# Nanobody mutations at an acidic helical site on a RelE/StbE toxin

A surface that mixes carboxylates with nonpolar side chains poses a chemical problem: a binder must cover the hydrocarbon while compensating the charged groups for the water it displaces. The site examined here, on a RelE/StbE family addiction module toxin from Coriobacteriia, was a largely helical surface of this kind. All structures and outcomes were computational predictions, and none was tested experimentally.

Target sequence: MACRVKIQPTASKELEGIVAYLSSFGPNTAASFLDEWENALERLREESIIHRLSRFDILARLGYCTILIKGYIALYFIEDGDVIIAHLFHQSQDYANIVLNGI

Starting nanobody sequence: EVQLVESGGGVVQPGGSLRLSCAASGFSVNSQAMYWYRQAAGIERELIAAIYVLGIKVYVDSVKGRFTISRDNSENTMYLQMNSLRAEDTGLYYCATKEYLPGGGERDYWGQGTLVTVSS

Computed backbone of the complex, before any changes:
């Protein structure tokens, strides 16, 4: 049974920033990322997907899972069977600290 | 079965306008990313515009401000509004979509193309 994928306002704002940044390198760079973003959403809707908890213990205990998208990490959790994308960061950012400080 | 049928091509003077249509069947135009490609004589097919599920649009620099991609769910059709046409816009225009398969594969679908000729 396929699940729904929902994107929180925080993740939507982060996505907009990433697309704006990548667009400064040309339209094909932004398109390549957006193609993989759409693929990732489709993967997350699949019943058979294996959800991987964050490698950071504190985020994992809060219930955060991760999926990698062209050098960016989407942080998501499961709520009532739905995938809820809460954040989108570049994998080189100190995103565990950023998330904890924003709580 | 996924099918894409382009229409609206023709001969137009420089500075003129055309609207291309891509009638889709087998999926909803809102459920998948959709693309316009252009192929001029002797050149590889190039992406010129895309519209993504969330409504984000991407254009190549040479058409920004002149071309507008859009879709109409009630007609299950994607459009390309082409204004201020130039001779270098002459070419065969294709619509395309990409379907992501269960387990990680993907499949591309292409229309047959519609010819746009910009000449005086």
């Amino acid at each position: 049974m396929a699940c729904r994928v929902k994107i929180q306002p925080t993740a939507s704002k982060e996505l907009e920033g990433i697309v704006a940044y990548l667009s400064s390198f040309g339209p094909n760079t932004a398109a390549s990322f957006l193609d993989e973003w759409e693929n990732a959403l489709e993967r997350l809707r699949e019943e058979s997907i294996i959800h991987r908890l964050s490698r950071f213990d504190i985020l994992a205990r809060l219930g955060y899972c991760t999926i990698l998208i062209k050098g960016y990490i989407a942080l998501y959790f499961i709520e009532d069977g739905d995938v809820i994308i809460a954040h989108l960061f570049h994998q080189s950012q100190d995103y565990a600290n950023i998330v904890l400080n924003g709580i | 079965e996924v099918q894409l049928v382009e229409s609206g091509g023709g001969v137009v003077q420089p500075g003129g306008s055309l609207r291309l249509s891509c009638a889709a069947s087998g999926f909803s135009v809102n459920s998948q990313a959709m693309y316009w490609y252009r192929q001029a004589a002797g050149i590889e097919r190039e992406l010129i515009a895309a519209i993504y599920v969330l409504g984000i649009k991407v254009y190549v620099d040479s058409v920004k401000g002149r071309f507008t991609i859009s879709r109409d769910n009630s007609e299950n059709t994607m459009y390309l509004q082409m204004n201020s046409l130039r001779a270098e816009d002459t070419g065969l225009y294709y619509c395309a979509t990409k379907e992501y398969l269960p387990g990680g594969g993907e499949r591309d679908y292409w229309g047959q193309g519609t010819l746009v000729t910009v000449s005086s």

Residues were numbered sequentially along each chain, without an antibody numbering scheme. All mutations were in the binder, and each mutant was compared with its parent, the best design up to that point.

## Ile56Tyr + Gly104Trp

On a quick computational pass, Ile56Tyr + Gly104Trp seemed binding-neutral, and the starting design remained the parent. In CDR2, Tyr56 kept isoleucine's packing against target Val19 and Leu34 and added Leu15. In CDR3, Trp104 reached target Asn39, Ala40, Arg43 and Ile67, where glycine had no steady partner. Binder Leu54 also gained contacts, but the Gly103 backbone lost its hydrogen bond to target Glu46, which may have offset the additions.

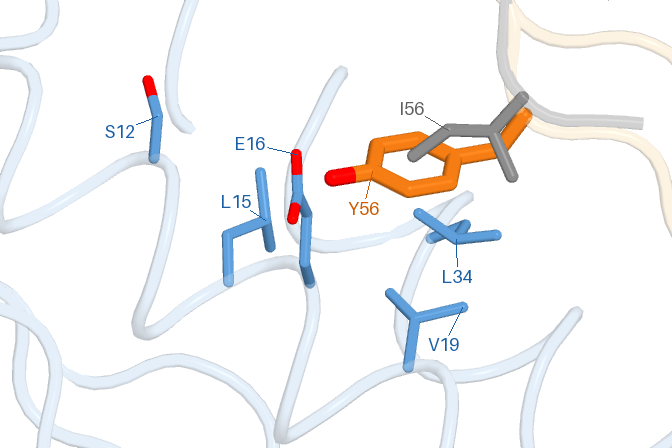
Ile56Tyr, with the old side chain gray, the new one orange, and target residues including Leu15, Val19 and Leu34 blue. Throughout, dashed lines are the polar contacts of just the one model drawn; some don't hold up in repeat predictions, and the text doesn't count them.

## Tyr52Glu + Ile56Glu + Tyr100His

What Tyr52Glu + Ile56Glu + Tyr100His produced was far weaker predicted binding. In the parent, Tyr52 of CDR2 lay against target Leu34, Asp35 and Glu38, Ile56 covered target Val19 and Leu34, and Tyr100 of CDR3 met target Glu38, Asn39 and Glu42. The mutant could not be placed reliably on the target. New carboxylates beside acidic and nonpolar residues were a plausible cause, although no mutation was isolated.

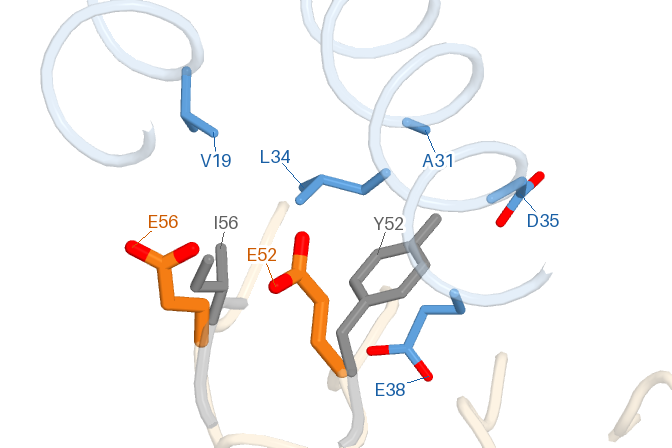
Tyr52Glu and Ile56Glu laid onto the parent's pose, near target Val19, Leu34, Asp35 and Glu38.

## Val53Ile

For Val53Ile, binding was expected to hold, and the parent was retained. Both residues at this CDR2 position rested against target Glu38 and hydrogen-bonded to it through the backbone. The extra carbon found no new partner.

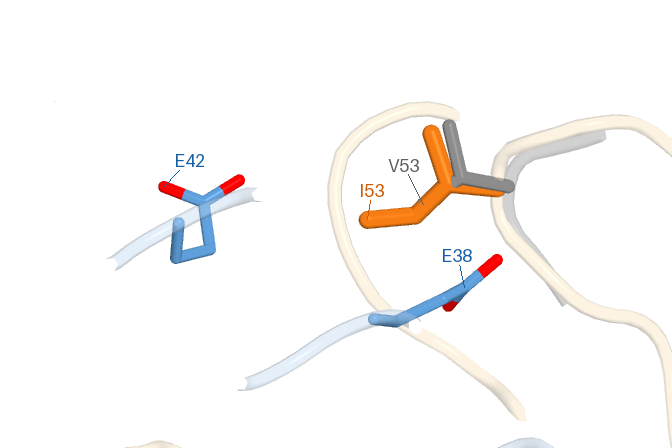
Val53Ile beside target Glu38 and Glu42.

## Tyr52Asn

The predicted outcome of Tyr52Asn was a large loss of binding. Tyrosine had hydrogen-bonded to target Asp35 and the Ala31 backbone while packing against Leu34, Asp35 and Glu38. With asparagine, no dependable binding arrangement emerged. Its amide can form hydrogen bonds, but was probably too short and too small to replace both the hydroxyl and the ring.

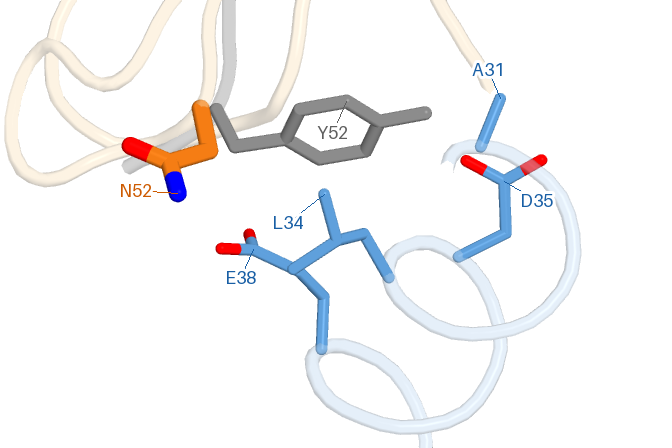
Tyr52Asn superimposed on the parent's pose, with target Ala31, Leu34, Asp35 and Glu38.

## Tyr52Arg + Tyr100Trp

Against the parent, Tyr52Arg + Tyr100Trp was predicted to make a far poorer binder. Its placement was uncertain, so new contacts could not be assigned. Arginine offered a charge complementary to target Asp35 and Glu38, but may have fitted poorly where the flat Tyr52 ring had sat. Tryptophan might also have disturbed the hydrogen bond from position 100 to the target Asp35 backbone.

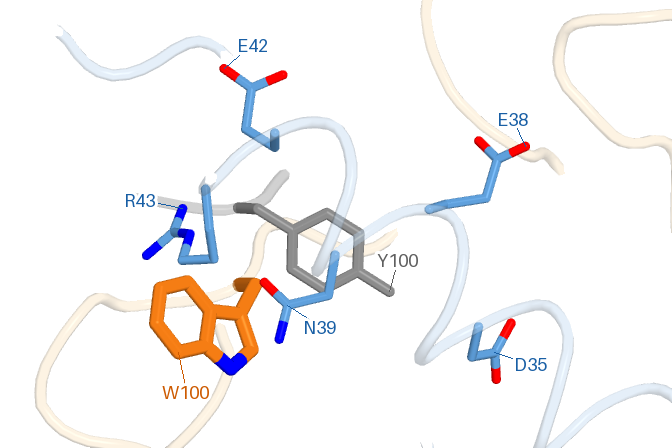
Tyr100Trp laid onto the parent's pose, near target Asp35, Glu38, Asn39 and Glu42.

## Gly105Leu

In the prediction, Gly105Leu seemed to help binding, and this mutant became the parent. Neither residue at this CDR3 position contacted the target consistently. However, the binder's Gly104 backbone gained a hydrogen bond to target Asn39, while binder Glu106 came near the like charge of target Glu36. The benefit was probably indirect, through a change in loop conformation.

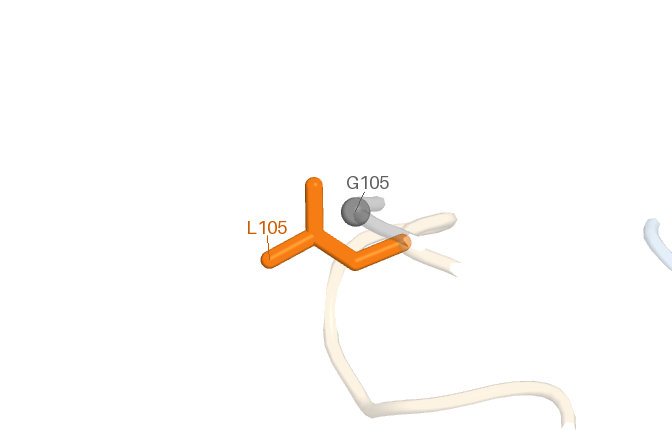
Gly105Leu, with no target residue close enough to be drawn.

## Ala33His + Tyr100Asn

Ala33His + Tyr100Asn produced far weaker modelled binding, with no reliable bound orientation. Ala33 in CDR1 had only grazed target Glu38, whereas Tyr100 had lain along target Glu38, Asn39 and Glu42. Crowding by histidine or loss of the tyrosine ring could have been responsible, and this mutant did not separate the two.

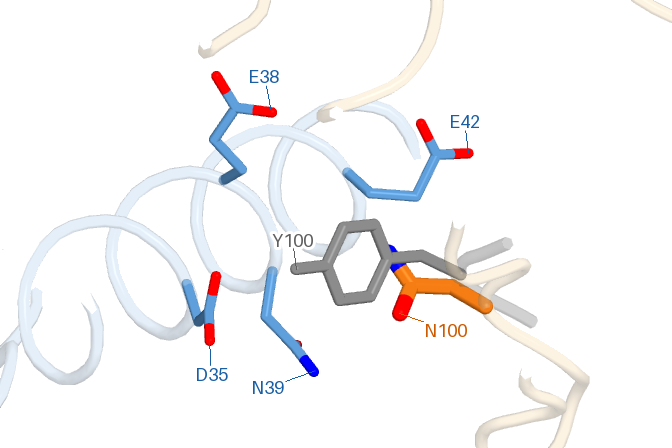
Tyr100Asn overlaid on the parent's pose, with target Asp35, Glu38, Asn39 and Glu42.

## Ala33Asn + Leu54Ser + Gly104Trp

For Ala33Asn + Leu54Ser + Gly104Trp, binding was expected to fall sharply. No convincing complex was obtained. In the parent, Leu54 of CDR2 had packed against target Ile7, and Gly104 had bonded to target Asn39. Serine removed nonpolar surface, and tryptophan may have distorted CDR3. As in the preceding mutant, Ala33 was enlarged, which suggested limited room there without proving it.

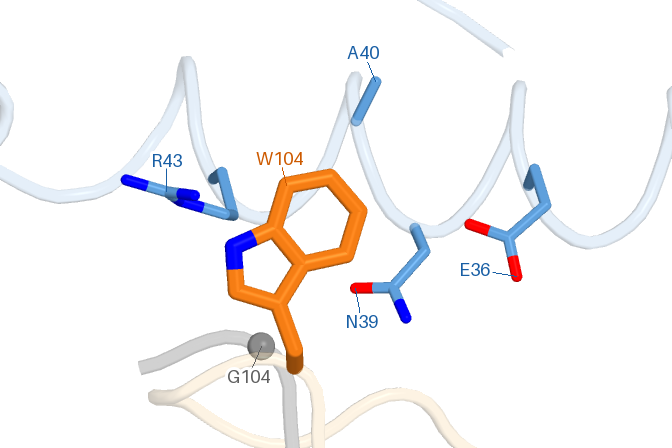
Gly104Trp with target Glu36, Asn39, Ala40 and Arg43.

## Leu54Arg

The computed outcome of Leu54Arg was a large loss of binding. Arginine preserved the packing against target Ile7 and added a hydrogen bond to Ser12, so the contacts alone did not explain the result. One possibility was the cost of stripping water from a charged group near nonpolar target Ile7, Leu15 and Trp37.

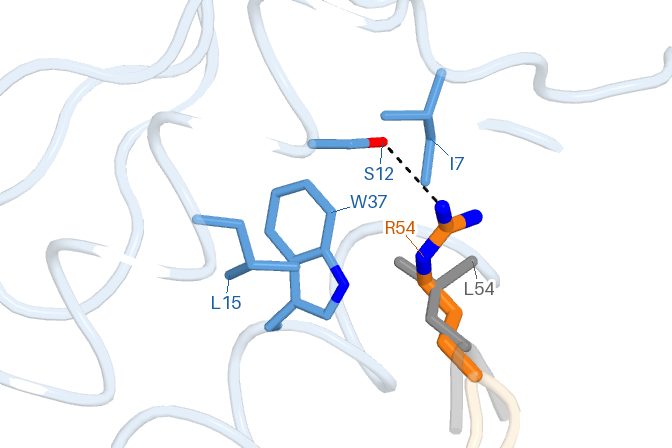
Leu54Arg among target Ile7, Ser12, Leu15 and Trp37.

## Val53Ile + Leu54Met + Val58Ile

Relative to the parent, Val53Ile + Leu54Met + Val58Ile was predicted to bind better, and all three CDR2 mutations were carried forward. Met54 exchanged target Ile7 for Leu15 and Trp37 and gained a backbone hydrogen bond to Glu38. Ile58 kept valine's contact with target Pro27 and extended to Leu34. Ile53 changed no contacts and had been neutral alone, so the gain probably reflected better nonpolar packing by flexible Met54, larger Ile58, or both.

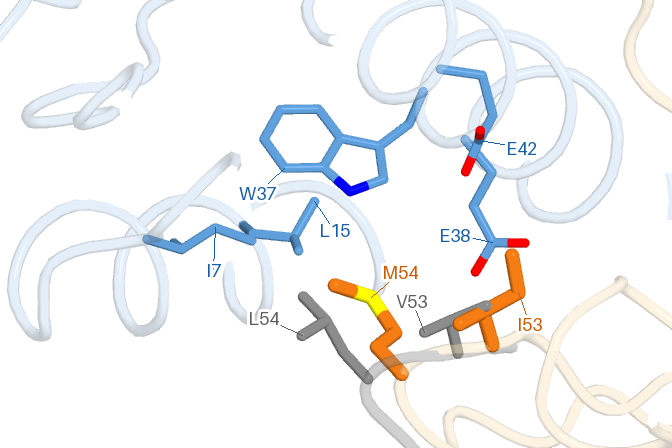
Leu54Met and Val53Ile with target Ile7, Leu15, Trp37, Glu38 and Glu42.

## Gly104Ala

Gly104Ala seemed to hurt predicted binding and was not kept. Glycine's backbone hydrogen bond to target Asn39 disappeared, and alanine merely brushed Asn39 and Arg43. Binder Glu106 moved away from target Glu36 but also lost its own hydrogen bond to Asn39. In this parent, the loop may have relied on a backbone geometry that even a methyl group disfavored.

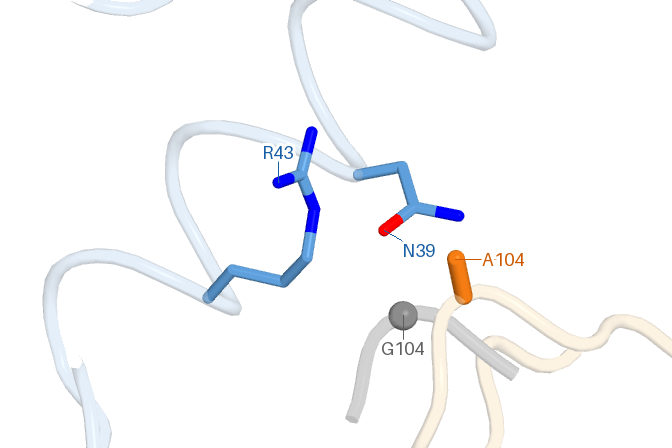
Gly104Ala beside target Asn39 and Arg43.

## Tyr35Phe + Tyr59Ser

What Tyr35Phe + Tyr59Ser produced was weaker computed binding. Removing the hydroxyl of binder Tyr35, in CDR1, eliminated its hydrogen bond to target Asp35 and left only a glancing contact. Position 59 in CDR2 was marginal to target Pro27 with either residue. Loss of a donor to the carboxylate was therefore the likelier cause.

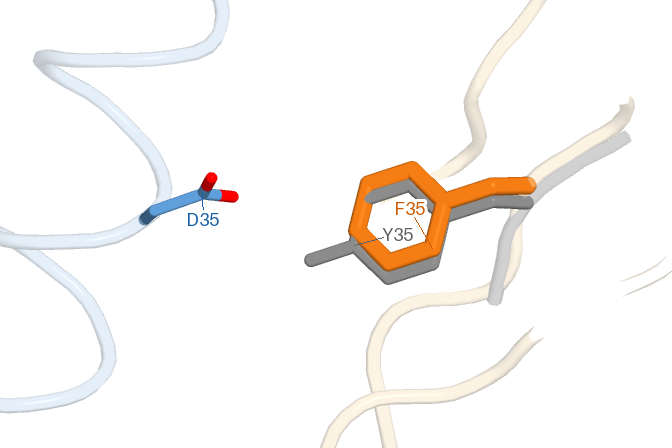
Binder mutation Tyr35Phe beside target Asp35.

## Leu105Gly + Glu106Met

For Leu105Gly + Glu106Met, binding was expected to rise, and this mutant became the parent. Position 105 returned to glycine and still only skimmed target Asn39. Glu106 had hydrogen-bonded to target Asn39 but sat near Glu36, whereas methionine packed against Asp35, Glu36 and Asn39. Replacing charge repulsion with neutral packing plausibly explained the gain, although the reversion was not tested separately.

Elsewhere, framework Leu47 met target Pro27, and binder Ile58 added target Ala30 and Ala31. Binder Tyr100 lost its hydrogen bond to the target Asp35 backbone.

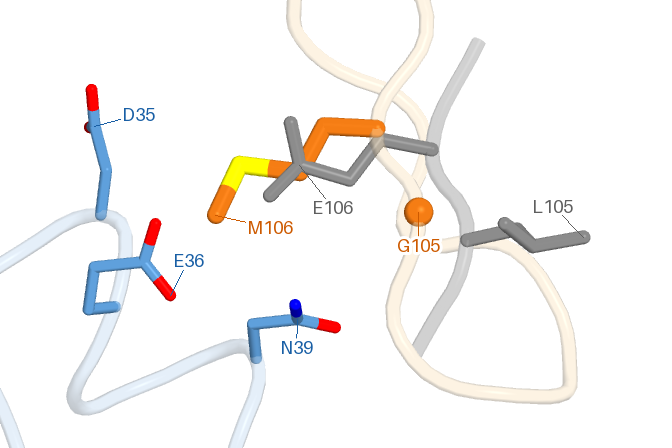
Glu106Met and Leu105Gly with target Asp35, Glu36 and Asn39.

## Ile53Tyr + Tyr100Gln

The modelled outcome of Ile53Tyr + Tyr100Gln was a large loss of binding. Tyr53 retained isoleucine's contacts with target Glu38. Tyr100 had bonded to target Glu38 and spanned Glu38, Asn39 and Glu42, but glutamine engaged only Asn39. Binder Lys98, Gly104 and Met106 also lost contacts with target Asp35, Asn39 and Glu36, respectively, suggesting a broader loosening of CDR3.

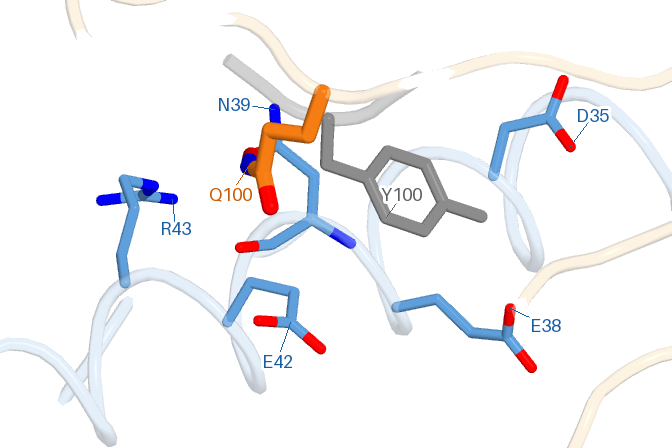
Tyr100Gln near target Glu38, Asn39 and Glu42.

## Tyr100Asn

Against the parent, Tyr100Asn was predicted to leave binding about the same, and tyrosine was retained. Asparagine gave up target Glu38 but kept the packing against Asn39 and Glu42. Both it and the binder's Gly105 backbone formed hydrogen bonds to target Asn39, perhaps compensating, while binder Met106 lost target Glu36. The ring was thus dispensable in this parent, which cast more suspicion on Ala33His in the earlier pairing.

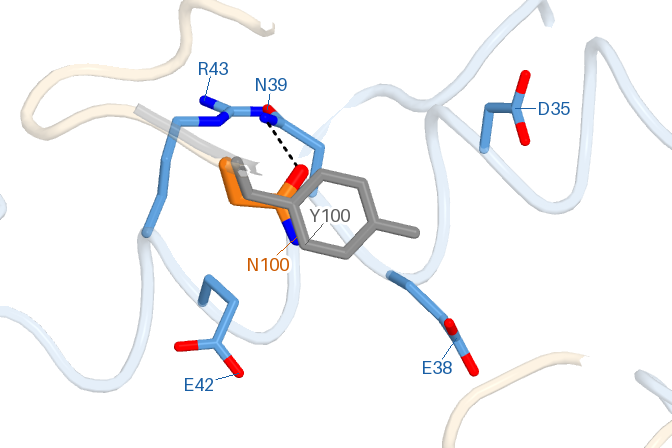
Tyr100Asn near target Glu38, Asn39 and Glu42.

## Tyr100Leu + Gly104Gln

A quick pass on Tyr100Leu + Gly104Gln suggested harm to predicted binding. Leucine still lay against target Asn39 and Glu42 but lost tyrosine's contacts with Glu38. Gln104 forfeited glycine's backbone bond to target Asn39 and found no lasting replacement. The resemblance to Gly104Ala pointed toward position 104, without excluding a cost from leucine.

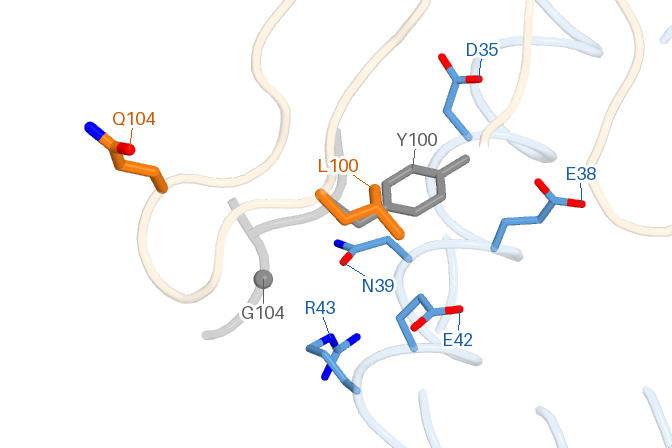
Tyr100Leu and Gly104Gln with target Glu38, Asn39, Glu42 and Arg43.

## Met54Ala + Tyr100Asn + Met106Pro

Met54Ala + Tyr100Asn + Met106Pro produced weaker predicted binding. Ala54 kept the backbone bond to target Glu38 but lost methionine's packing against Trp37 and Glu38, and Asn100 made only a hydrogen bond to target Asn39. Pro106 lost the packing against target Asp35, Glu36 and Asn39, and binder Gly104 no longer bonded to Asn39. Since Tyr100Asn alone had been neutral, the methionine replacements were the likelier causes, with proline possibly reshaping the loop.

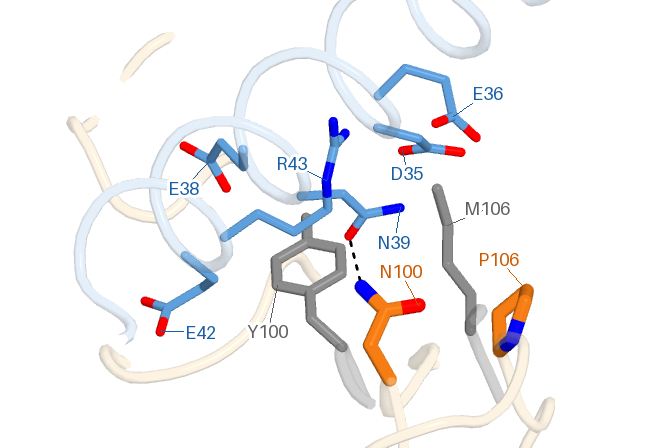
Tyr100Asn and Met106Pro with target Asp35, Glu36, Glu38 and Asn39.

## Gln32Trp + Met54Ala + Tyr100Phe

For Gln32Trp + Met54Ala + Tyr100Phe, binding was expected to hold, and the parent stayed in place. Position 32 in CDR1 had no steady partner before or after, and Ala54 again kept only its backbone bond. Phe100 lost the hydrogen bond to target Glu38 but packed along Asp35, Glu38, Asn39 and Glu42. Tolerance of Ala54 here implicated Met106Pro in the preceding loss, unless the other mutations masked a cost.

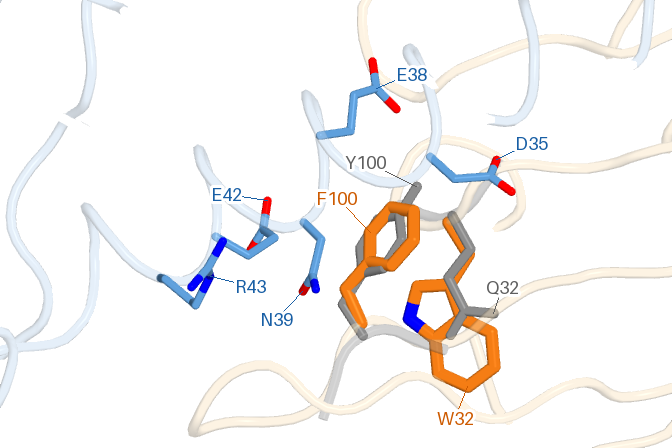
Tyr100Phe and Gln32Trp, with target Asp35, Glu38, Asn39 and Glu42.

## Asn30Arg + Ile53Arg + Met106Glu

The predicted outcome of Asn30Arg + Ile53Arg + Met106Glu was a loss of binding. Position 30 in CDR1 remained without a steady contact. Arg53 added salt bridges to target Glu38 and Glu42 but approached the like charge of target Arg45. Glu106 lost methionine's packing, binder Met54 lost its backbone bond, and binder Leu47 and Ile58 released target Pro27 and Ala30. These losses apparently outweighed the salt bridges and the contacts gained with target Ile7 and the Asp35 backbone.

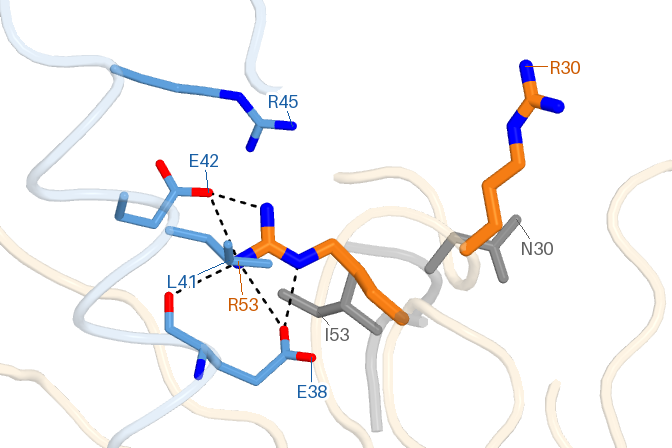
Ile53Arg and Asn30Arg, with target Glu38, Leu41, Glu42 and Arg45.

## Val53Ile + Leu54Met + Val58Ile + Glu106Met: the final design

The best design was the parent established by Leu105Gly + Glu106Met. With position 105 restored, it differed from the start by Val53Ile + Leu54Met + Val58Ile + Glu106Met. It was predicted to bind far better than the starting nanobody, through a confidently modelled interface.

Final nanobody sequence: EVQLVESGGGVVQPGGSLRLSCAASGFSVNSQAMYWYRQAAGIERELIAAIYIMGIKIYVDSVKGRFTISRDNSENTMYLQMNSLRAEDTGLYYCATKEYLPGGGMRDYWGQGTLVTVSS

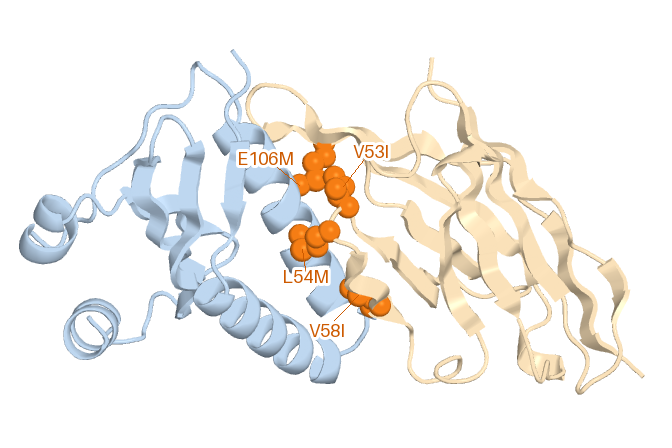
The final complex, with the target pale blue, the binder pale orange, and side chains that differ from the start as orange spheres.

## What the predictions favored

The predictions favored hydrogen-bond donors around target Asp35. Binder Tyr52 supplied both a hydroxyl and ring packing, and every mutant lacking it fared far worse. The Tyr35 hydroxyl also appeared useful, and Lys98 added a salt bridge. Nonpolar CDR2 side chains suited the adjoining surface: Met54 against target Trp37, Ile56 against Leu15 and Leu34, and Ile58 against Pro27, Ala30, Ala31 and Leu34. Binder positions 53 and 54 held target Glu38 through their backbones, with valine or isoleucine equally suitable at 53.

In CDR3, the favored arrangement was glycine at 104, bonded to target Asn39, and neutral, flexible methionine at 106. Tryptophan at 104 was tolerated only in a design that lacked that glycine bond. Position 100 was more permissive, accepting asparagine alone and phenylalanine in combination.

The clearest mutations to avoid were replacement of Tyr52, arginine at 54, and replacement of Gly104 once it engaged the target. Combined mutants also argued, less directly, against enlarging Ala33, placing proline at 106, or putting glutamate beside the target's carboxylates or nonpolar patch. Added contacts, even salt bridges, did not ensure better predicted binding.